Variants of a nanobody against a DUF4354 domain-containing protein

The target was a DUF4354 domain-containing protein from Pseudomonadota: MKKSYLLLYPICFLFSIAASSVPPEVIVYAKQKETGSIFSPHKFTYTKDFDVTVVNFSQGEIDLSKYCFKAMLGMKEFNVDTIDEKLASKKLKNGERLRGVVVFSSNNSDVTQANIVQLTDKCKKN

The starting nanobody, numbered sequentially along its chain, was: QVQLVESGGGMVQPGGSLRLSCAASGYSIQFYGMAWVRRAPGKGPEWVSTIIGLEGNTYYADSVKGRFTISRDNAKNTLYLQMNSLKPEDTALYYCARGRIRSRGYSVEDLDYWGQGTQVTVSS

Co-folded model of the target and the binder:
């Protein structure tokens, strides 16, 4: 007598929800600028510049030191290289806007194709 | 006010070592390119080394590659140059300087703030 058993286990889709604590009323506008590259021994670095504007439409103050910018190409993320310090440190009041330059870099040339800049609280540790 | 103050210069014999420091104030060095530039007697400025941005990528002039090491301590807001295997031709006034955001900090005209310099003398 053969007993067939059907192993039923709940399929739990663990979606890694990349929940940002950035208020939705904080708008990041980014204008693509120049690309570049730097050669050095054993190191090849590509760059992409953006002119970035941050506008705080929220009712509270936002402390930019708690956040980072990322450049995006689809699902690929690229880290800030150099940045106008105010974009990394200023506390923006309700209705305030701030403009500055952000430069992203990577050893992967895909950074030169990045077309979106996002603000996130998912930063590398200092 | 942005200020850059170099220290650690002095006299040393050929083959010796020195470590230069540059204390920065008025801004956070981690967000910019930082460079060392030297001026030998009777010569123009010569770029030596650069460390750039949050990733801390480093670059060296051919004349110092393998002998000098640029580094920084972002918590102390201080830039360093470790100079090993010093030669008489390394004798110069050494400056630290800050690059503009878009600049990579290895062209002298791309540096917008300068320190006063510290003298390094390599003689037998």
């Amino acid at each position: 007598m053969k007993k067939s058993y059907l192993l039923l286990y709940p399929i739990c889709f663990l979606f890694s929800i990349a929940a940002s604590s950035v208020p939705p009323e904080v708008i990041v506008y980014a204008k693509q600028k120049e690309t570049g590259s730097i050669f050095s021994p054993h190191k090849f670095t590509y760059t992409k510049d953006f002119d970035v504007t941050v506008v705080n439409f929220s009712q509270g103050e936002i402390d930019l030191s708690k956040y980072c910018f990322k450049a995006m190409l689809g699902m690929k993320e690229f880290n800030v290289d150099t940045i106008d310090e105010k974009l990394a440190s200023k506390k923006l009041k309700n209705g305030e806007r701030l403009r500055g330059v952000v430069v992203f870099s990577s050893n992967n040339s895909d950074v030169t194709q990045a077309n979106i800049v996002q603000l996130t609280d998912k930063c590398k540790k200092n | 006010q942005v200020q850059l103050v170099e220290s650690g210069g002095g006299m040393v014999q050929p083959g010796g070592s020195l470590r230069l420091s540059c204390a920065a104030s008025g801004y956070s060095i981690q967000f910019y390119g930082m460079a060392w530039v030297r001026r030998a007697p009777g010569k123009g400025p010569e770029w030596v080394s650069t460390i750039i941005g949050l990733e801390g990528n480093t670059y060296y002039a051919d004349s110092v590659k393998g002998r000098f090491t640029i580094s920084r301590d972002n918590a102390k807001n201080t830039l360093y140059l470790q100079m090993n295997s010093l030669k008489p031709e390394d004798t110069a006034l050494y400056y630290c300087a800050r690059g503009r955001i878009r600049s990579r900090g290895y062209s002298v005209e791309d540096l917008d703030y300068w320190g006063q310099g510290t003298q390094v003398t390599v003689s037998s």

All structures and binding changes described here were computed predictions, not laboratory measurements.

The first candidate was Y27R, in the binder's CDR1, where the tyrosine only grazed target E85. Predicted affinity after the swap was sharply reduced, and it was dropped. The binder could no longer be placed reliably on the target. So slight a contact hardly explains that; perhaps the tyrosine helped hold CDR1 in shape.

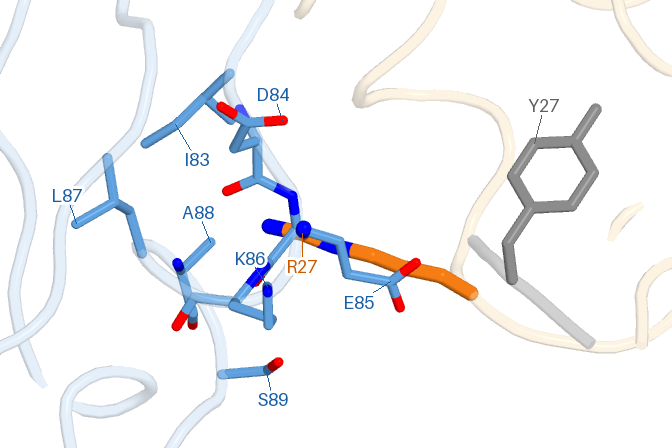
Y27R near target E85 and its neighbours, with the old side chain gray, the new one orange and target residues blue. Here and below, any dashes link polar atoms that lie close in one sampled model; a bond that most other predictions lack is treated as absent in the text.

Next came G53R+Y59N+R104K. In CDR2, G53 had brushed target D81 and T82, while Y59 lay against target I38 and S40 and hydrogen-bonded to T45. In CDR3, R104 rested on target I38 and T47, with a hydrogen bond to the latter. With these swaps in place, the binder was predicted to fall far short of the starting design. No trustworthy pose emerged, and the loss could not be assigned to any one swap.

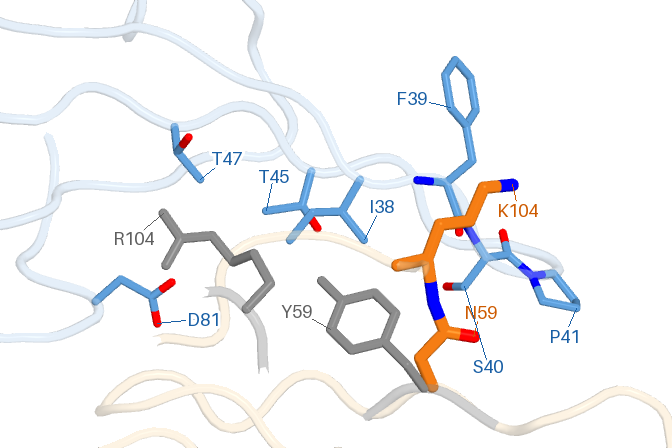
R104K and Y59N beside target I38, S40, T45 and T47.

Y59K changed only the tyrosine that met target I38, S40 and T45. Here the swap lowered computed binding greatly and left the pose unresolved. A flexible, charged lysine was probably a poor substitute for a ring that could cover the isoleucine while offering a hydroxyl to the threonine.

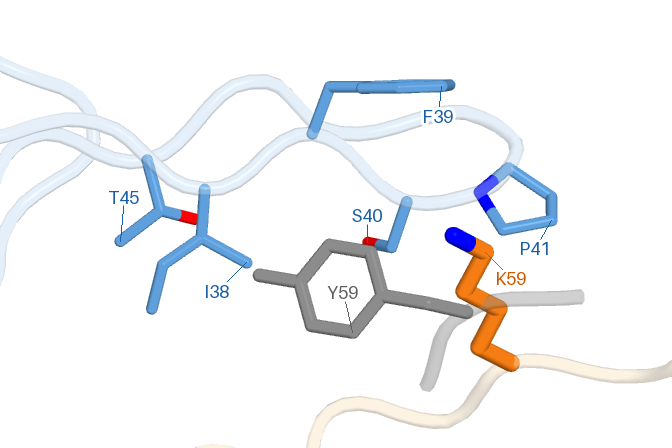
Y59K with target I38, S40, P41 and T45.

G53K+R104K put lysines at the glycine near target D81 and T82 and at the arginine on target I38 and T47. This variant's predicted engagement faded badly, with no dependable pose. A lysine near an aspartate can look attractive, but position 53 may have had no room for a long side chain. The pair alone could not settle that.

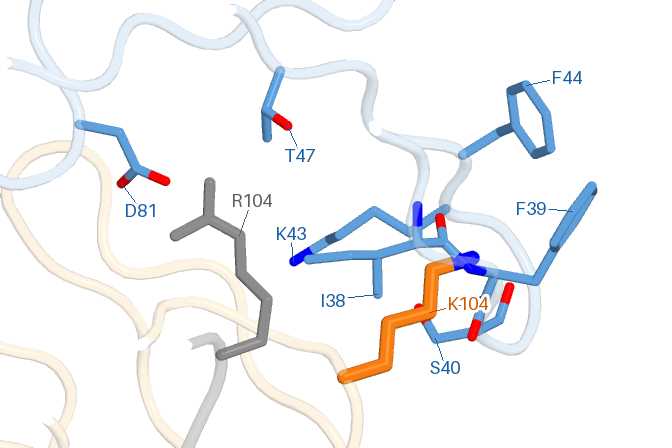
R104K with target I38, T47 and D81.

R102F replaced the CDR3 arginine that formed salt bridges with target D49 and D51 and leaned on target V101. With it in place, the binder was predicted to underperform the starting design by a wide margin, and the swap was not kept. No reliable pose was found. Phenylalanine could pair with neither aspartate, which suggested that this patch favored a positive charge.

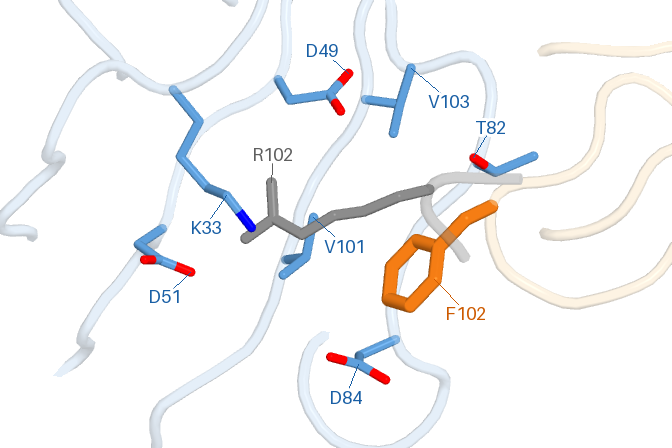
R102F with target D49, D51 and V101.

R104K was then tried by itself, replacing the arginine that touched target I38 and T47. Predicted affinity was essentially unchanged, and the starting design remained the best design so far. The lysine made only a glancing contact with target E34, and binder R102 lost its salt bridge to target D49. Since this much was tolerated, the two earlier losses involving R104K more likely arose from the accompanying swaps at positions 53 and 59.

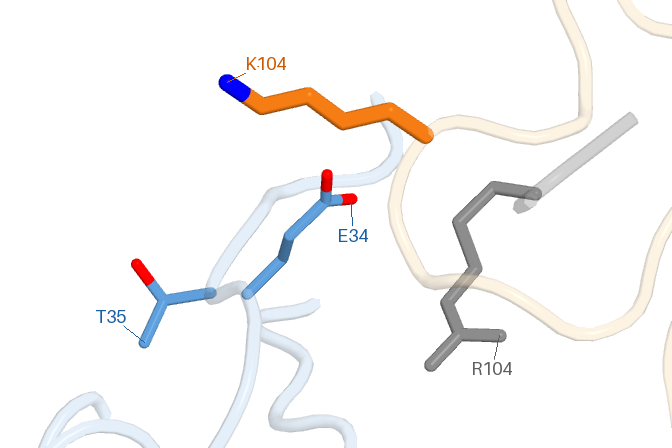
R104K with target E34 and T35.

I101V shortened a CDR3 residue that nestled against target T82, I83, D84 and V101 and made a backbone hydrogen bond to T82. Here the swap raised predicted binding greatly, giving a new best design so far. The valine kept all those contacts. Binder R102 gained packing against target D49, while binder N57 lost its packing against target K43 and binder R104 its hydrogen bond to target T47. These shifts do not explain so large a gain, though a more compact residue may have let the loop seat better.

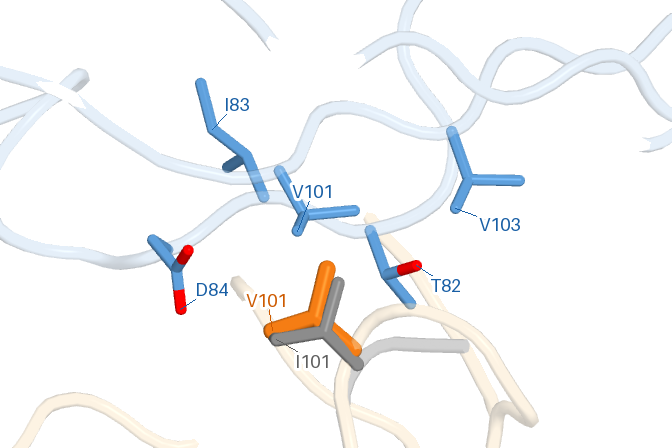
I101V against target T82, I83, D84 and V101.

On that background came Y27F+V101P+R104L. Binder Y27 had skimmed target E85, binder V101 sat against target T82 to D84 and V101, and binder R104 now touched target T47 and formed a salt bridge with D81. The variant's modelled engagement fell steeply, and it was set aside without a credible pose. Leucine could not have kept the salt bridge, a plausible cost, but the three swaps were not separated.

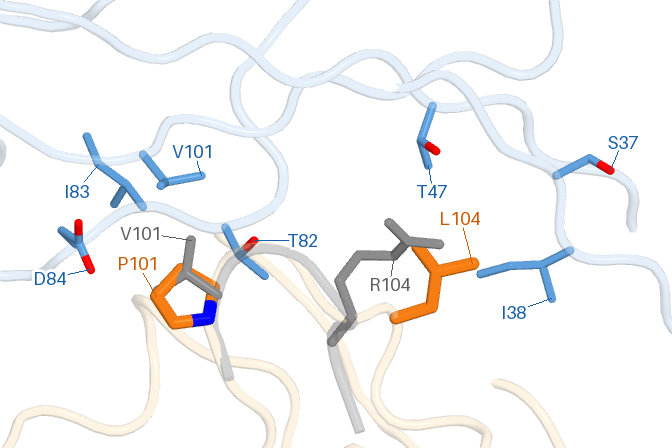
V101P and R104L with target I38, T47, T82 and D84.

F31W+Y32H altered two CDR1 aromatics. F31 had lain against target I83, E85 and A88, its backbone hydrogen-bonded to that of I83, and Y32 had rested on target E85 and bonded to its backbone. Predicted affinity was much reduced, and neither swap was kept. The tryptophan retained the phenylalanine's contacts, but the histidine lost E85 and scarcely reached target T82 and I83. In CDR2, L54 lost its backbone bond to target D81, N57 lost a hydrogen bond to target K43, and Y59 traded target I38 for K43. Together the altered rings may have tilted the whole binder.

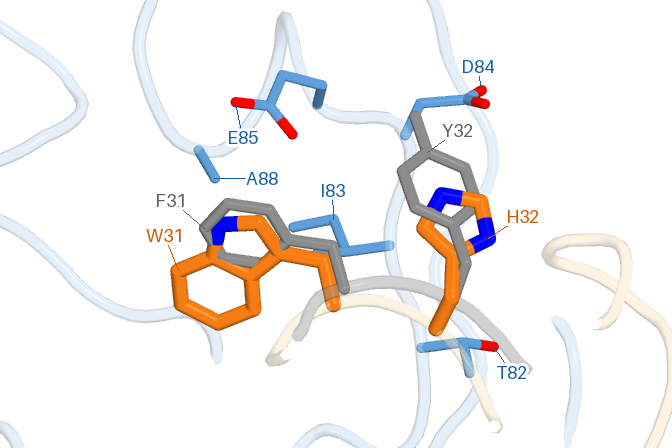
F31W and Y32H beside target I83, E85 and A88.

F31T removed the ring that covered target I83, E85 and A88. With threonine in place, the binder was predicted to do far worse than the best design so far, and its position on the target became uncertain. A small polar side chain presumably could not fill the phenylalanine's space.

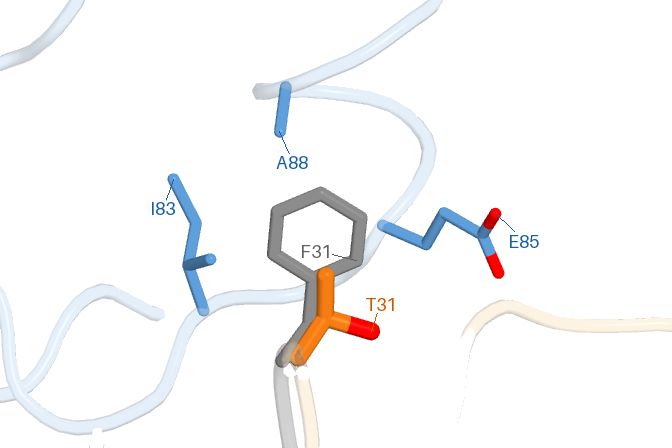
F31T with target I83, E85 and A88.

S28T+V101P changed the CDR1 serine, which hydrogen-bonded to target E85 through both backbone and side chain, and the CDR3 valine lying on target T82, I83, D84 and V101. Here the pair raised computed binding and was carried forward. Both new residues kept their predecessors' contacts. Binder E55 gained packing and a backbone hydrogen bond with target D81, and binder N57 again lay against target K43. Proline and the branched threonine may have stiffened their loops, though neither can be credited alone. The result also made proline a less likely cause of the loss with Y27F+V101P+R104L.

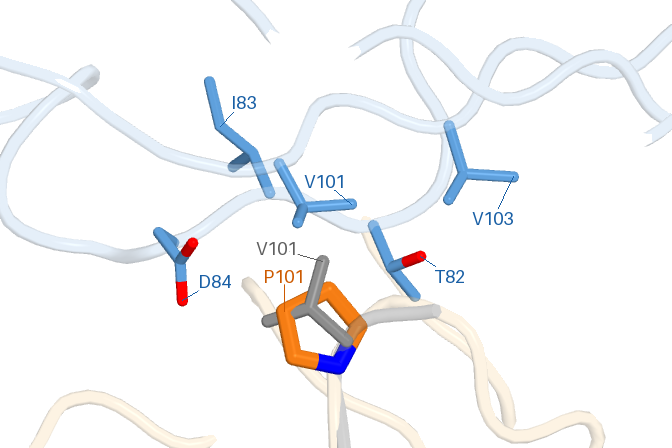
V101P against target T82, I83, D84 and V101.

Y27W+Y32R+Y59W replaced three binder tyrosines: Y27 at the fringe of target E85, Y32 packed against and bonded to that glutamate, and Y59 on target I38 and S40. This variant's expected engagement weakened drastically, and it was discarded. With no reliable pose the cause stayed open, although all three positions had figured in earlier losses.

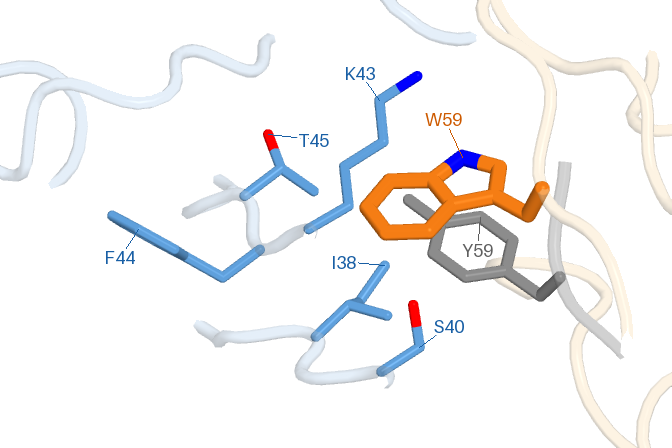
Y59W with target I38, S40, K43 and T45.

G33A+E55I+R100G made one swap in each CDR. G33 had lightly touched target T82, E55 lay against target D81 with a backbone hydrogen bond to it, and R100 had no consistent target contact. Predicted affinity improved, and this became the best design so far. The isoleucine kept both D81 contacts and also reached target S105, while binder A33 still only grazed target T82 and binder G100 made no lasting contact. Binder Y59 regained its hydrogen bond to target T45, and binder R102 lost its packing against target D49 but kept the salt bridge. Removing a negative charge beside D81 plausibly helped, though the other two swaps could have contributed through loop shape.

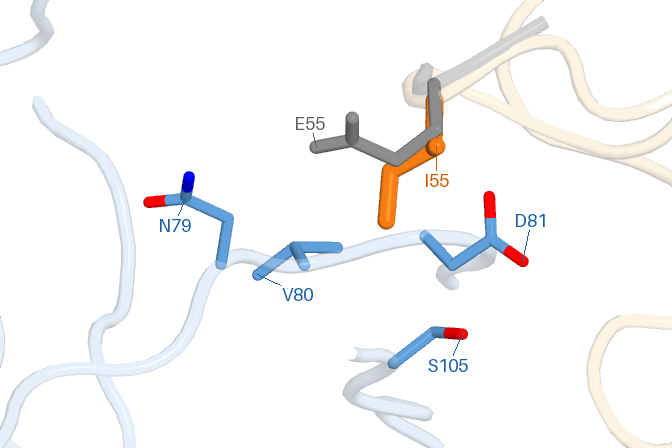
E55I with target N79, V80, D81 and S105.

N57W+R102I replaced the CDR2 asparagine that touched target K43 and hydrogen-bonded to T45, along with the arginine paired with target D49 and D51. With both in place, the binder was predicted to underperform the best design so far, and they were not kept. The tryptophan spread over target K43, T45, S106 and N107 and hydrogen-bonded to S105. The isoleucine, however, hardly reached target D49, V101 and V103, and binder I55 lost its backbone bond to target D81. As with R102F, the missing salt bridges were the likely cost, here apparently outweighing the added packing.

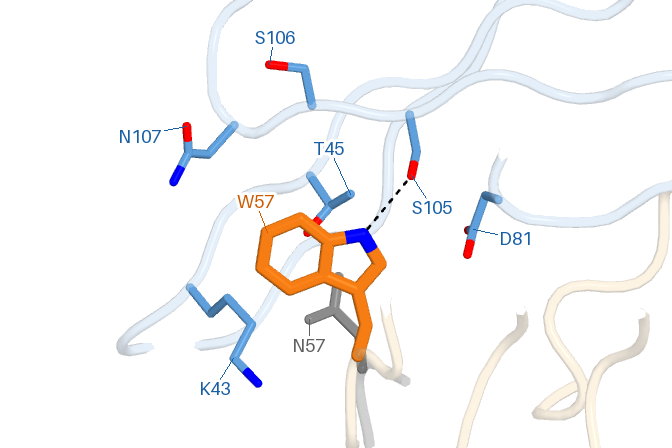
N57W with target K43, T45, S105, S106 and N107.

F31G+R104H removed the ring on target I83, E85 and A88 and replaced the arginine, which by now touched target I38, formed a salt bridge with D81 and hydrogen-bonded to T82. Here the swaps lowered predicted binding severely and gave no convincing pose. Losing the phenylalanine may have been enough, judging by F31T, and a short, mostly neutral histidine was unlikely to preserve the salt bridge.

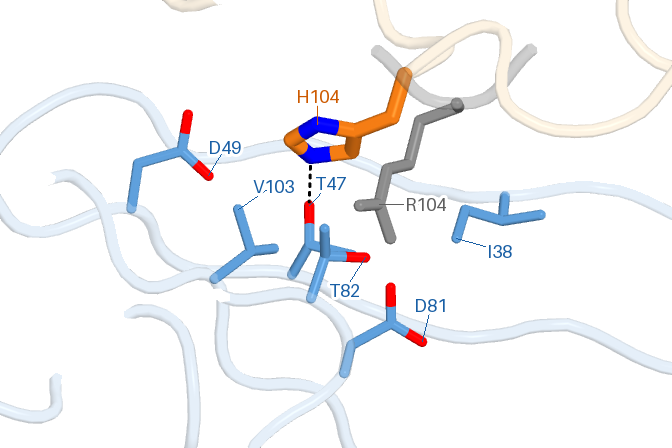
R104H with target I38, T47, D81 and T82.

The best design overall carried S28T+G33A+E55I+R100G+I101P. It had a confidently modelled interface and was predicted to bind far better than the start. Its sequence was: QVQLVESGGGMVQPGGSLRLSCAASGYTIQFYAMAWVRRAPGKGPEWVSTIIGLIGNTYYADSVKGRFTISRDNAKNTLYLQMNSLKPEDTALYYCARGGPRSRGYSVEDLDYWGQGTQVTVSS

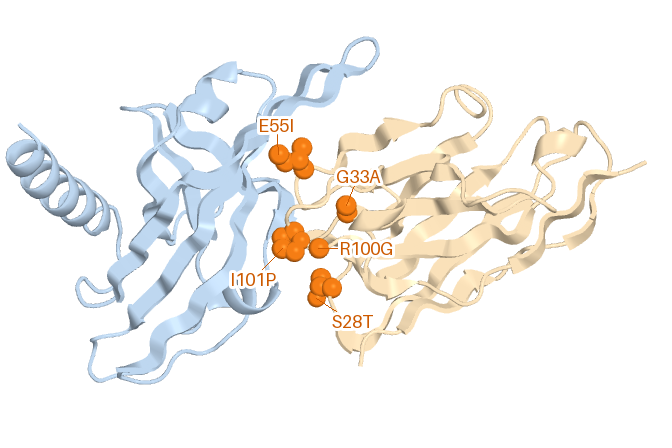
The whole final complex, with the target pale blue, the binder pale orange and the side chains that differ from the start as orange spheres.

The predictions favored a binder that gripped the target from D81 to E85 through backbone hydrogen bonds from binder positions 28, 31, 54, 55 and 101. Around those bonds they favored a small hydroxyl side chain at 28, phenylalanine at 31 and tyrosine at 32 near target E85, and a compact valine or proline at 101. They also favored tyrosine at 59 over target I38 and T45, and arginine at 102 for target D49 and D51. Isoleucine at 55 suited the surface by target D81, though it was never tested alone, and position 104 held arginine, with lysine tolerated in the starting design. The changes to avoid were shrinking F31, removing the charge at 102, and putting arginine at 27 or lysine at 59. On evidence from combined swaps only, the predictions also argued against replacing Y32 or placing a long basic side chain at 53.